The site on this acetyl esterase posed a problem of mixed chemistry. Built largely from loops, it set an aromatic ring and several glycines among charged and polar side chains, so a binder had to cover nonpolar surface while satisfying the polar groups around it. All structures and effects described here are predictions from a model, untested by experiment.

The target sequence was: MINKTFEFSPDYRGATITAYIVDNTPELKLAPRRAVIVCPGGGYRFLSDREAEPIVMQFLAKNMNVFLLRYTVGQQKTETSAGAVGYAPLIEAGLAIKFVRDHAEEYGTDPSKVFILGFSAGGHVAASAGTLWNIPEVRDAIGVSAGECPEGINRPDGTILCYPVITGGDKAHKGSVKNFSGHNDLTDEDIERFSLELHVDDTTAPAFIWHTASDTTVPVENSLMYATALSAHKIPFELHIFPAGKHGLSLCNEFTYSQNPAMVVPHAECWIDLAVKWAKEL

The starting design, a 70-residue minibinder, was: SDDEKIEALQAEMLRVAAEMLAAGVPDGEREATLEAMQARFKAEEGITNFTADWMWNESGGQVFVDLYRD

Predicted structure:
């Protein structure tokens, strides 16, 4: 198995991508595979281990090439200043999608089947990669503006959004909005810039979305608002809202429950099989 | 001021949360403790127009506690 870590631009705070690829052999002849880029949650402050390699293993077992993106996060609220992340994680997601496509032949990836998946704030990263892929800041950073790579090289074929942060408005996870903006007092511009439901257009990538109605950390309205915007623009989507479960369920089972019984929600465990089926049928 | 009292609660909740994390207190007990601290503050100070948010980075040995006005 390929298990290899690559660093992105030195202008960003040491973001990395780790590739997980099952080897072709003379007996095991693998056709070109779909790729999934995984973005862990953590409020734009850290990267959750519970939403990282356990997720990689599930998609890898479904005959997909998997890439774990450790995107830039802000500094901790400690004795030093908080650092704004701004568009750095979005740019790194675009670079990750480009990386996967640029190495598609080497890794046996189908470059027309590149998905980005995210949890919580990592869901905001994934959704932004599907919604804001063509803004000037991204085009400039990845080389599209300079003609160094094809148009759309960084647009995912689909997004898989797990209890995602979406809005910067009344239903926001305010900590994520503040960590993204670097401001304690949010302006209307900070809120508008962050609110992905406001940026859906006819070019936005299709989405698979799941959430729980009882999520008190990231209200379910985040997923509902995004799905409503997708519908208004005729963007294909699939939406699953489960009734019960706190924020951060990950696999909803003992692999990721970290000794907390509240993280075991059998009714929601099926989300990943549904997401795999959606991705294989897209 | 109310803002100064909220900032003091945030610092105290952060201190207690960090101690509980270091001591290996189970997640359910950590959650209940922070909820009780918030509820006691609301009842004793009469200040209720704020949102409390916290996140556990157990692998990093960190907790984040943020209180902000509604």
């Amino acid at each position: 198995m390929i298990n290899k870590t690559f660093e992105f631009s030195p202008d960003y705070r040491g973001a990395t991508i780790t590739a997980y690829i099952v080897d072709n052999t003379p007996e095991l002849k693998l056709a070109p595979r779909r790729a999934v880029i995984v973005c862990p949650g953590g409020g734009y402050r850290f990267l959750s281990d519970r939403e990282a390699e356990p997720i990689v293993m599930q998609f890898l077992a479904k005959n997909m090439n998997v890439f774990l993106l450790r995107y830039t996060v802000g500094q901790q609220k400690t004795e030093t200043s908080a650092g704004a992340v701004g568009y750095a994680p979005l740019i790194e997601a675009g670079l990750a999608i480009k990386f996967v496509r640029d190495h598609a032949e080497e890794y046996g990836t189908d470059p027309s089947k590149v998905f980005i998946l995210g949890f919580s704030a990592g869901g905001h990263v994934a959704a932004s990669a599907g919604t804001l892929w063509n803004i000037p800041e991204v085009r400039d950073a990845i080389g599209v503006s300079a003609g160094e790579c094809p148009e759309g090289i960084n647009r995912p074929d689909g997004t898989i959004l797990c209890y995602p942060v979406i809005t910067g408005g009344d239903k926001a996870h305010k900590g994520s909005v503040k960590n993204f903006s670097g401001h304690n007092d949010l302006t209307d511009e900070d809120i508008e810039r962050f609110s992905l439901e406001l940026h859906v257009d006819d070019t936005t990538a299709p989405a698979f979305i799941w959430h729980t109605a009882s999520d008190t950390t990231v209200p379910v309205e985040n997923s509902l608002m995004y799905a409503t915007a997708l519908s208004a623009h005729k963007i294909p989507f699939e939406l699953h809202i489960f009734p019960a479960g706190k924020h951060g369920l990950s696999l909803c089972n003992e692999f990721t429950y970290s000794q907390n019984p509240a993280m075991v929600v059998p009714h929601a465990e099926c989300w990943i099989d549904l997401a795999v089926k959606w991705a294989k049928e897209l | 001021s109310d803002d100064e009292k909220i900032e003091a609660l945030q610092a105290e909740m952060l201190r207690v949360a960090a101690e509980m994390l270091a001591a290996g207190v189970p997640d359910g007990e950590r959650e209940a403790t922070l909820e009780a601290m918030q509820a006691r503050f609301k009842a004793e100070e009469g200040i209720t127009n704020f949102t409390a948010d916290w996140m556990w980075n157990e692998s990093g040995g960190q907790v984040f506690v943020d209180l902000y006005r509604d």

The first variant, D53E+Y68F, altered both binder strands. D53 had hydrogen-bonded to and rested against target H173, while Y68 lay on target K174 and K178. The pair was predicted to boost binding and became the baseline. E53 packed against H173 and K174 and hydrogen-bonded to the backbone of K174 and G175, F68 added contact with G175, and binder D66 gained a salt bridge to K178. The longer acid probably reached backbone amides at the start of a target helix, although either substitution could have supplied the gain.

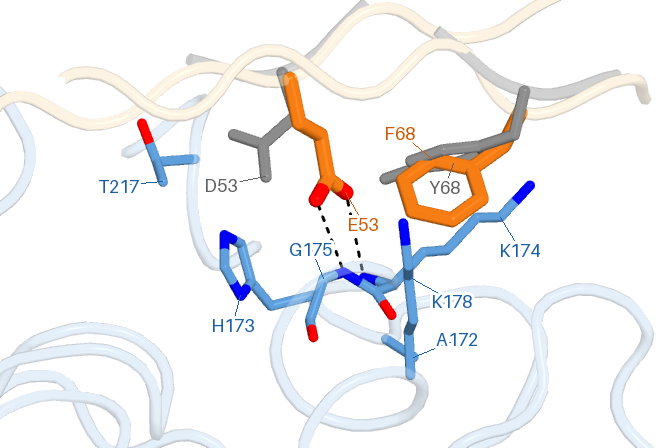
D53E+Y68F beside target H173, K174, G175 and K178, with old side chains gray, new ones orange and target residues blue. Only one of the repeated predictions is pictured each time, with dashes for its possible hydrogen bonds; the text goes by what most predictions agree on, which may be fewer bonds.

E53Q+F64V+D66E+F68L changed those three binder residues along with F64, which sat on target R45 and F46. Predicted binding diminished sharply, and no reliable pose emerged. Shrinking two aromatics while neutralizing E53 plausibly weakened both patches at once.

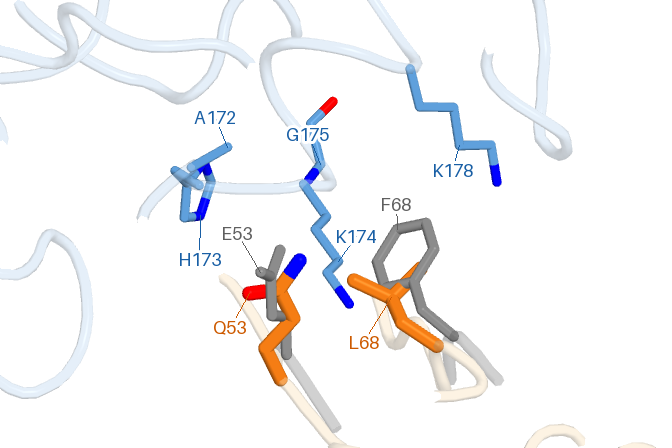
E53Q and F68L, overlaid on the baseline pose, near target H173, K174, G175 and K178.

In D27E+G28A+F68Y+D70N, the binder's second helix was involved: D27 had formed a salt bridge with target K246 and a hydrogen bond with N260, while G28 had no stable partner. F68 lay on target K174, G175 and K178, and terminal D70 grazed K174. The set was predicted to diminish binding greatly. The pose shifted, Y68 moved to target N179, H183 and N184, and E53 exchanged H173 and K174 for a salt bridge with K178. The other new residues made no lasting contacts. The restored hydroxyl may have favored a different placement, but it was not tested alone.

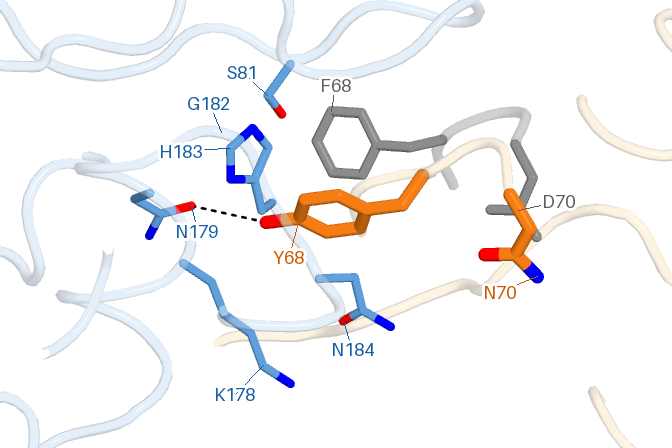
F68Y and D70N near target N179, H183 and N184, with the old binder overlaid on the new pose.

A18R+G28A replaced two small helical residues, neither in steady contact with the target. The model predicted diminished binding. R18 formed a salt bridge with target E79, but binder E53 lost its contacts with H173 and K174, suggesting that a peripheral ion pair could not make up for them.

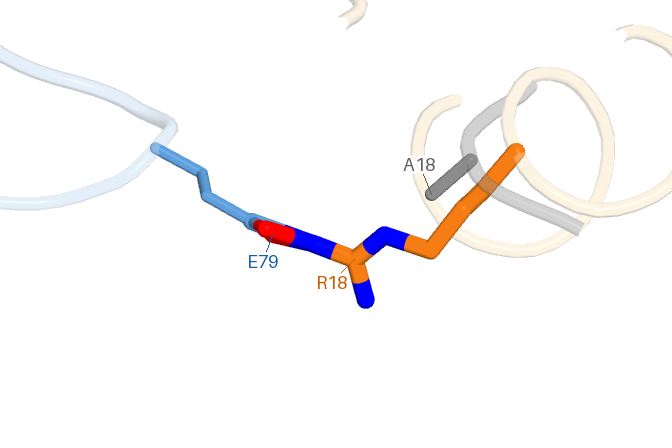
A18R beside target E79.

A18R+W56F combined the same arginine with a smaller ring at binder W56, which only brushed target F46. This too was predicted to diminish binding. R18 again paired with E79 and F56 remained marginal, while E53 lost target H173 and F68 lost G175. Reaching E79 may have strained the fit elsewhere in both arginine variants.

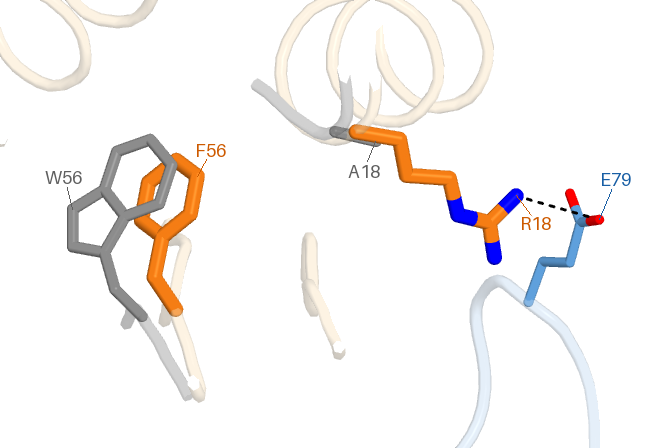
A18R+W56F, with target E79 drawn.

E53Q+N57W changed the binder's backbone-contacting glutamate and an asparagine that leaned on target F46. Binding was predicted to diminish severely. W57 spread over target G41, G42 and F46, but the pose shifted, Q53 lay against K178, and the binder's salt bridges to K246 and K178 disappeared, as did the hydrogen bond from its S59 to target D49. The bulky ring, the lost charge or both could have displaced the binder.

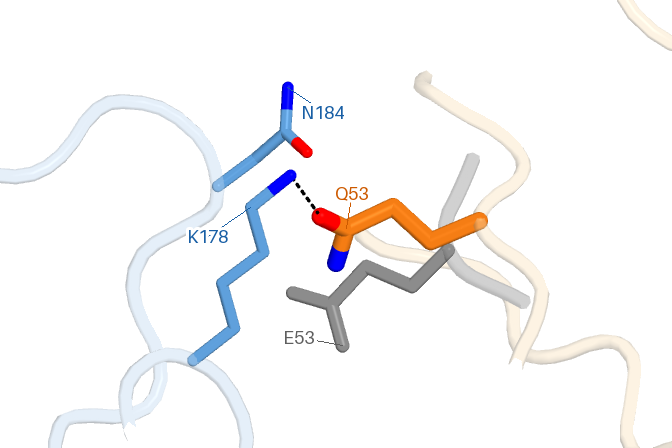
E53Q near target K178 and N184, with the old binder overlaid on the new pose.

E53K+E58D+F64Y+F68L reversed the charge beside target K174, shortened a loop residue with no regular partner, and altered the rings on target F46 and G175. A large loss of binding was predicted, with no dependable pose. Lysine cannot accept hydrogen bonds from backbone amides and would face a positive patch, a likely liability among these changes.

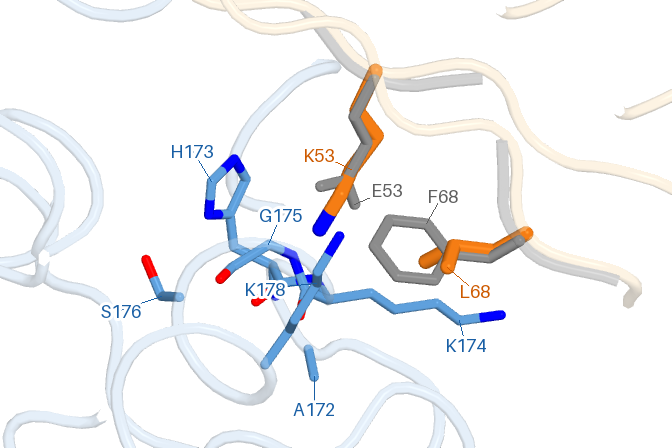
E53K and F68L, overlaid on the baseline pose, near target H173, K174, G175 and K178.

Q10E+W56F paired a first-helix position that had no steady contact with the tryptophan at the edge of target F46. It was predicted to boost binding, and both substitutions entered the baseline. E10 now rested against target T80, while F56 still only skimmed F46. These contacts explained little, and since W56F had also appeared in a losing variant, its own contribution remained uncertain.

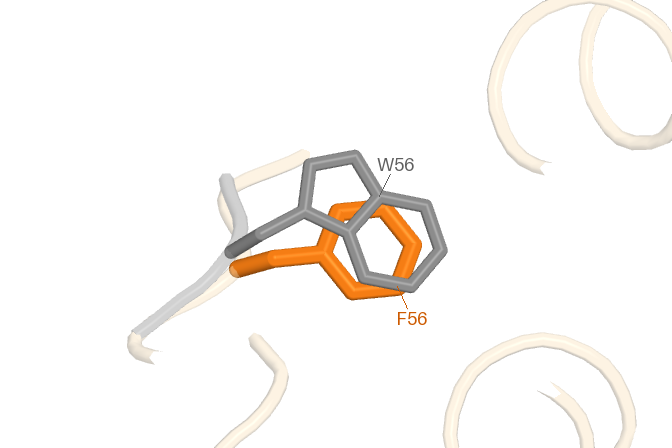
W56F, with no target residue close enough to be drawn.

E10F+N57D replaced the binder residues lying against target T80 and F46, respectively. Diminished binding was predicted. F10 found no stable partner, D57 stayed on F46, and binder E53 lost its packing on H173. Giving up T80 or placing a charge against an aromatic ring might each have carried a cost.

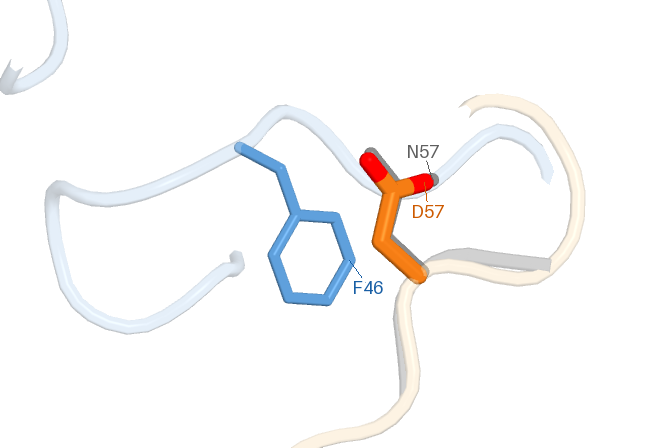
N57D beside target F46.

E53N+N57Y put a short amide in place of the glutamate at target K174 and G175, and a ring in place of the asparagine on F46. The pair was predicted to diminish binding strongly, and the binder could not be placed with confidence. Asparagine lacks glutamate's reach and charge, and tyrosine may have crowded its neighbors.

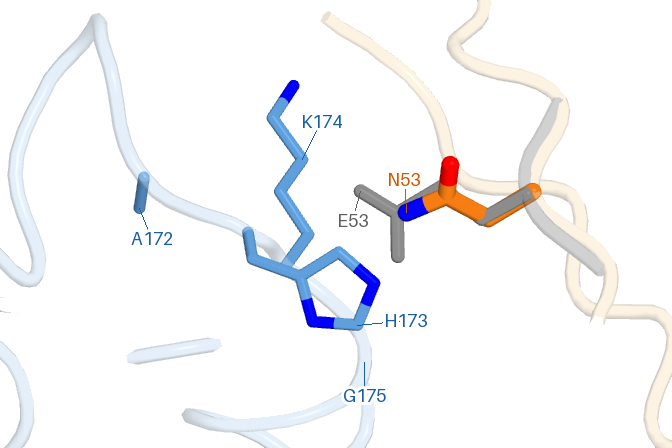
E53N, overlaid on the baseline pose, near target H173, K174 and G175.

E10F+F64Y again changed the contact with target T80, now adding a hydroxyl to the ring on R45 and F46. Predicted binding diminished. Y64 kept its packing and gained a hydrogen bond to target Q75, while F10 again lacked a partner. The shared E10F was the simpler suspect, leaving the tyrosine's worth unresolved.

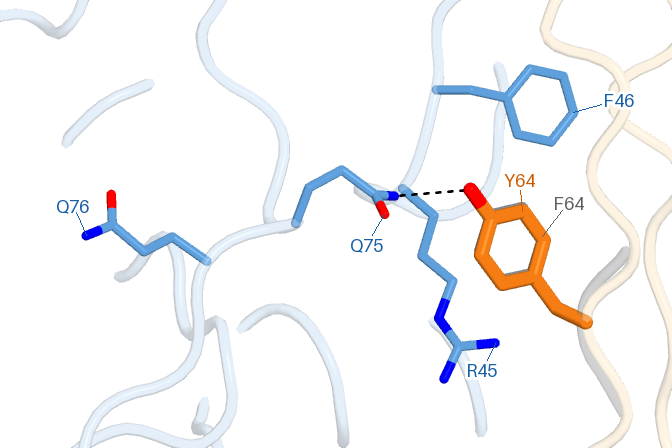
F64Y among target R45, F46, Q75 and Q76.

N57P+F68L altered the strand residues touching target F46 and the K174, G175 and K178 patch. The prediction was for greatly diminished binding, without a credible pose, even though E53 was retained. Proline could have disrupted strand hydrogen bonding, and leucine offers no flat face to lay over a glycine.

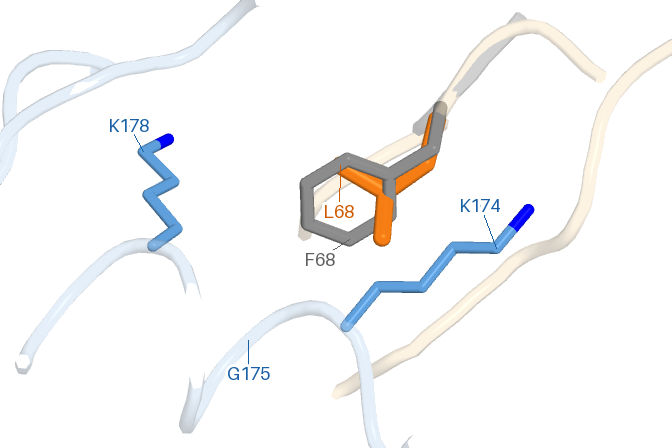
F68L, overlaid on the baseline pose, near target K174, G175 and K178.

T51Y+E53L enlarged a binder threonine that just reached target K174 and made the nearby backbone-contacting glutamate nonpolar. It was predicted to diminish binding substantially. The binder adopted a different pose, with Y51 hydrogen-bonded to the backbone of target A82 and G182 and packed against G182 and N184, and L53 on K178. These contacts apparently did not compensate for the original arrangement.

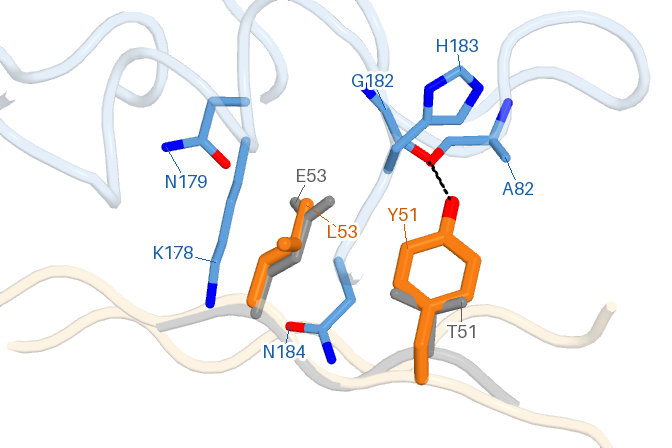
E53L and T51Y near target A82, K178, G182 and N184, with the old binder overlaid on the new pose.

D27E+A32E+Q38E+D70N changed the binder aspartate contacting target K246 and N260, two second-helix residues without steady partners, and D70, which by now had a salt bridge to target K174. The combination was predicted to boost binding and became the baseline. E27 switched its salt bridge to target R50, kept the hydrogen bond to N260 and also packed against it. N70 hydrogen-bonded to K174, while E32 and E38 stayed unengaged. The longer reach of E27 and added negative charge near a basic site may have helped. D27E and D70N had earlier failed alongside G28A and F68Y, so their value seemed to depend on context.

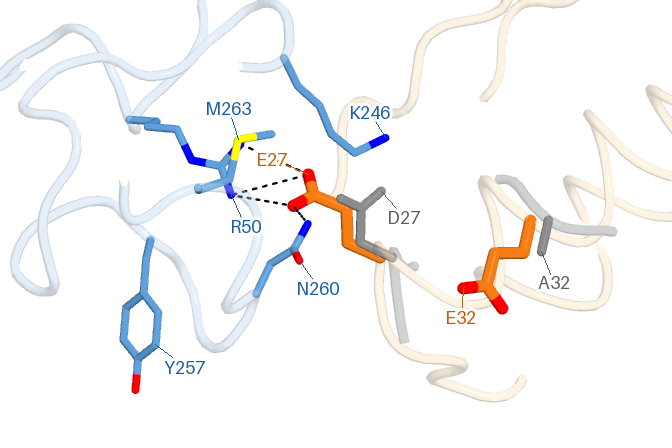
D27E and A32E, with target R50, K246 and N260 drawn.

G28S+E53F+V63I+D66E combined marginal and central binder positions. G28 grazed target N260, V63 grazed K77 and T78, E53 held the K174 and G175 backbone, and D66 paired with K178. Binding was predicted to diminish steeply, and no trustworthy pose remained. Phenylalanine could not supply the glutamate's hydrogen bonds, though the other substitutions may have contributed.

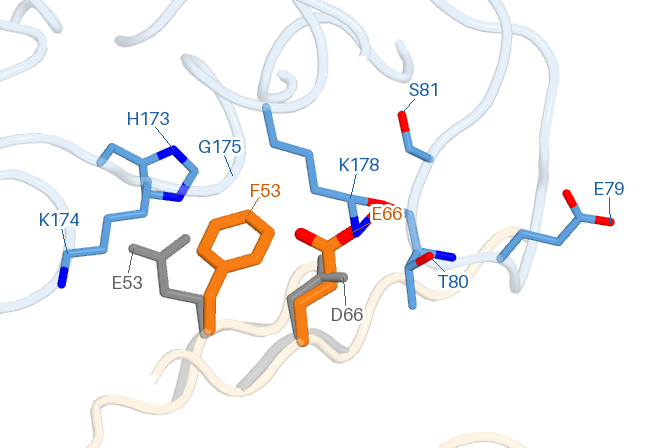
E53F and D66E, overlaid on the baseline pose, near target H173, K174, G175 and K178.

E53Q+V63Y neutralized the same glutamate and enlarged the valine at the fringe of target K77 and T78. Predicted binding again diminished markedly, with the pose uncertain. Glutamine has similar length and can accept hydrogen bonds, so its repeated failure suggested that the charge mattered, although it was always accompanied by another change.

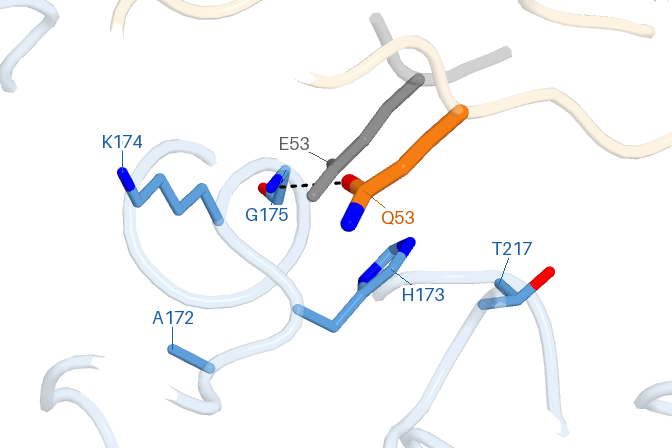
E53Q near target H173, K174 and G175.

The best design carried Q10E+D27E+A32E+Q38E+D53E+W56F+Y68F+D70N. It had a confidently modelled interface and was predicted to bind far better than the starting design.

Its sequence was: SDDEKIEALEAEMLRVAAEMLAAGVPEGEREETLEAMEARFKAEEGITNFTAEWMFNESGGQVFVDLFRN

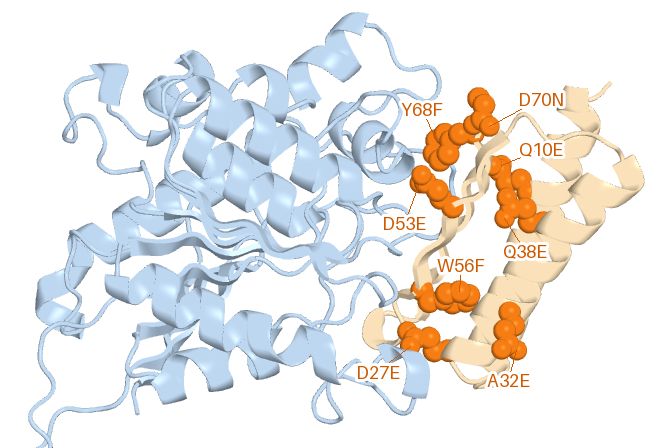
The whole final complex, with the target pale blue, the binder pale orange and side chains that differ from the start as orange spheres.

The predictions favored a binder whose strands engaged two patches. At target H173 to K178, they favored glutamate at binder position 53 to meet the backbone, phenylalanine at 68 over G175 and the flanking lysines, aspartate at 66 opposite K178, and a polar residue at 70 beside K174. At target R45 and F46, they favored nonpolar packing from binder M55 and F64, with a modest, neutral N57. Around these, binder S59 hydrogen-bonded to target D49, E27 joined R50 and N260, and L14 and E10 lay near T78 and T80. Because substitutions always came in groups, these preferences remained inferences. The predictions disfavored variants that removed the carboxylate at binder position 53, put leucine at 68, or introduced a large ring or proline at 57, and, less strongly, those with arginine at 18 or phenylalanine at 10. New contacts were not rewarded when they came at the expense of the hold on target H173, K174 and G175.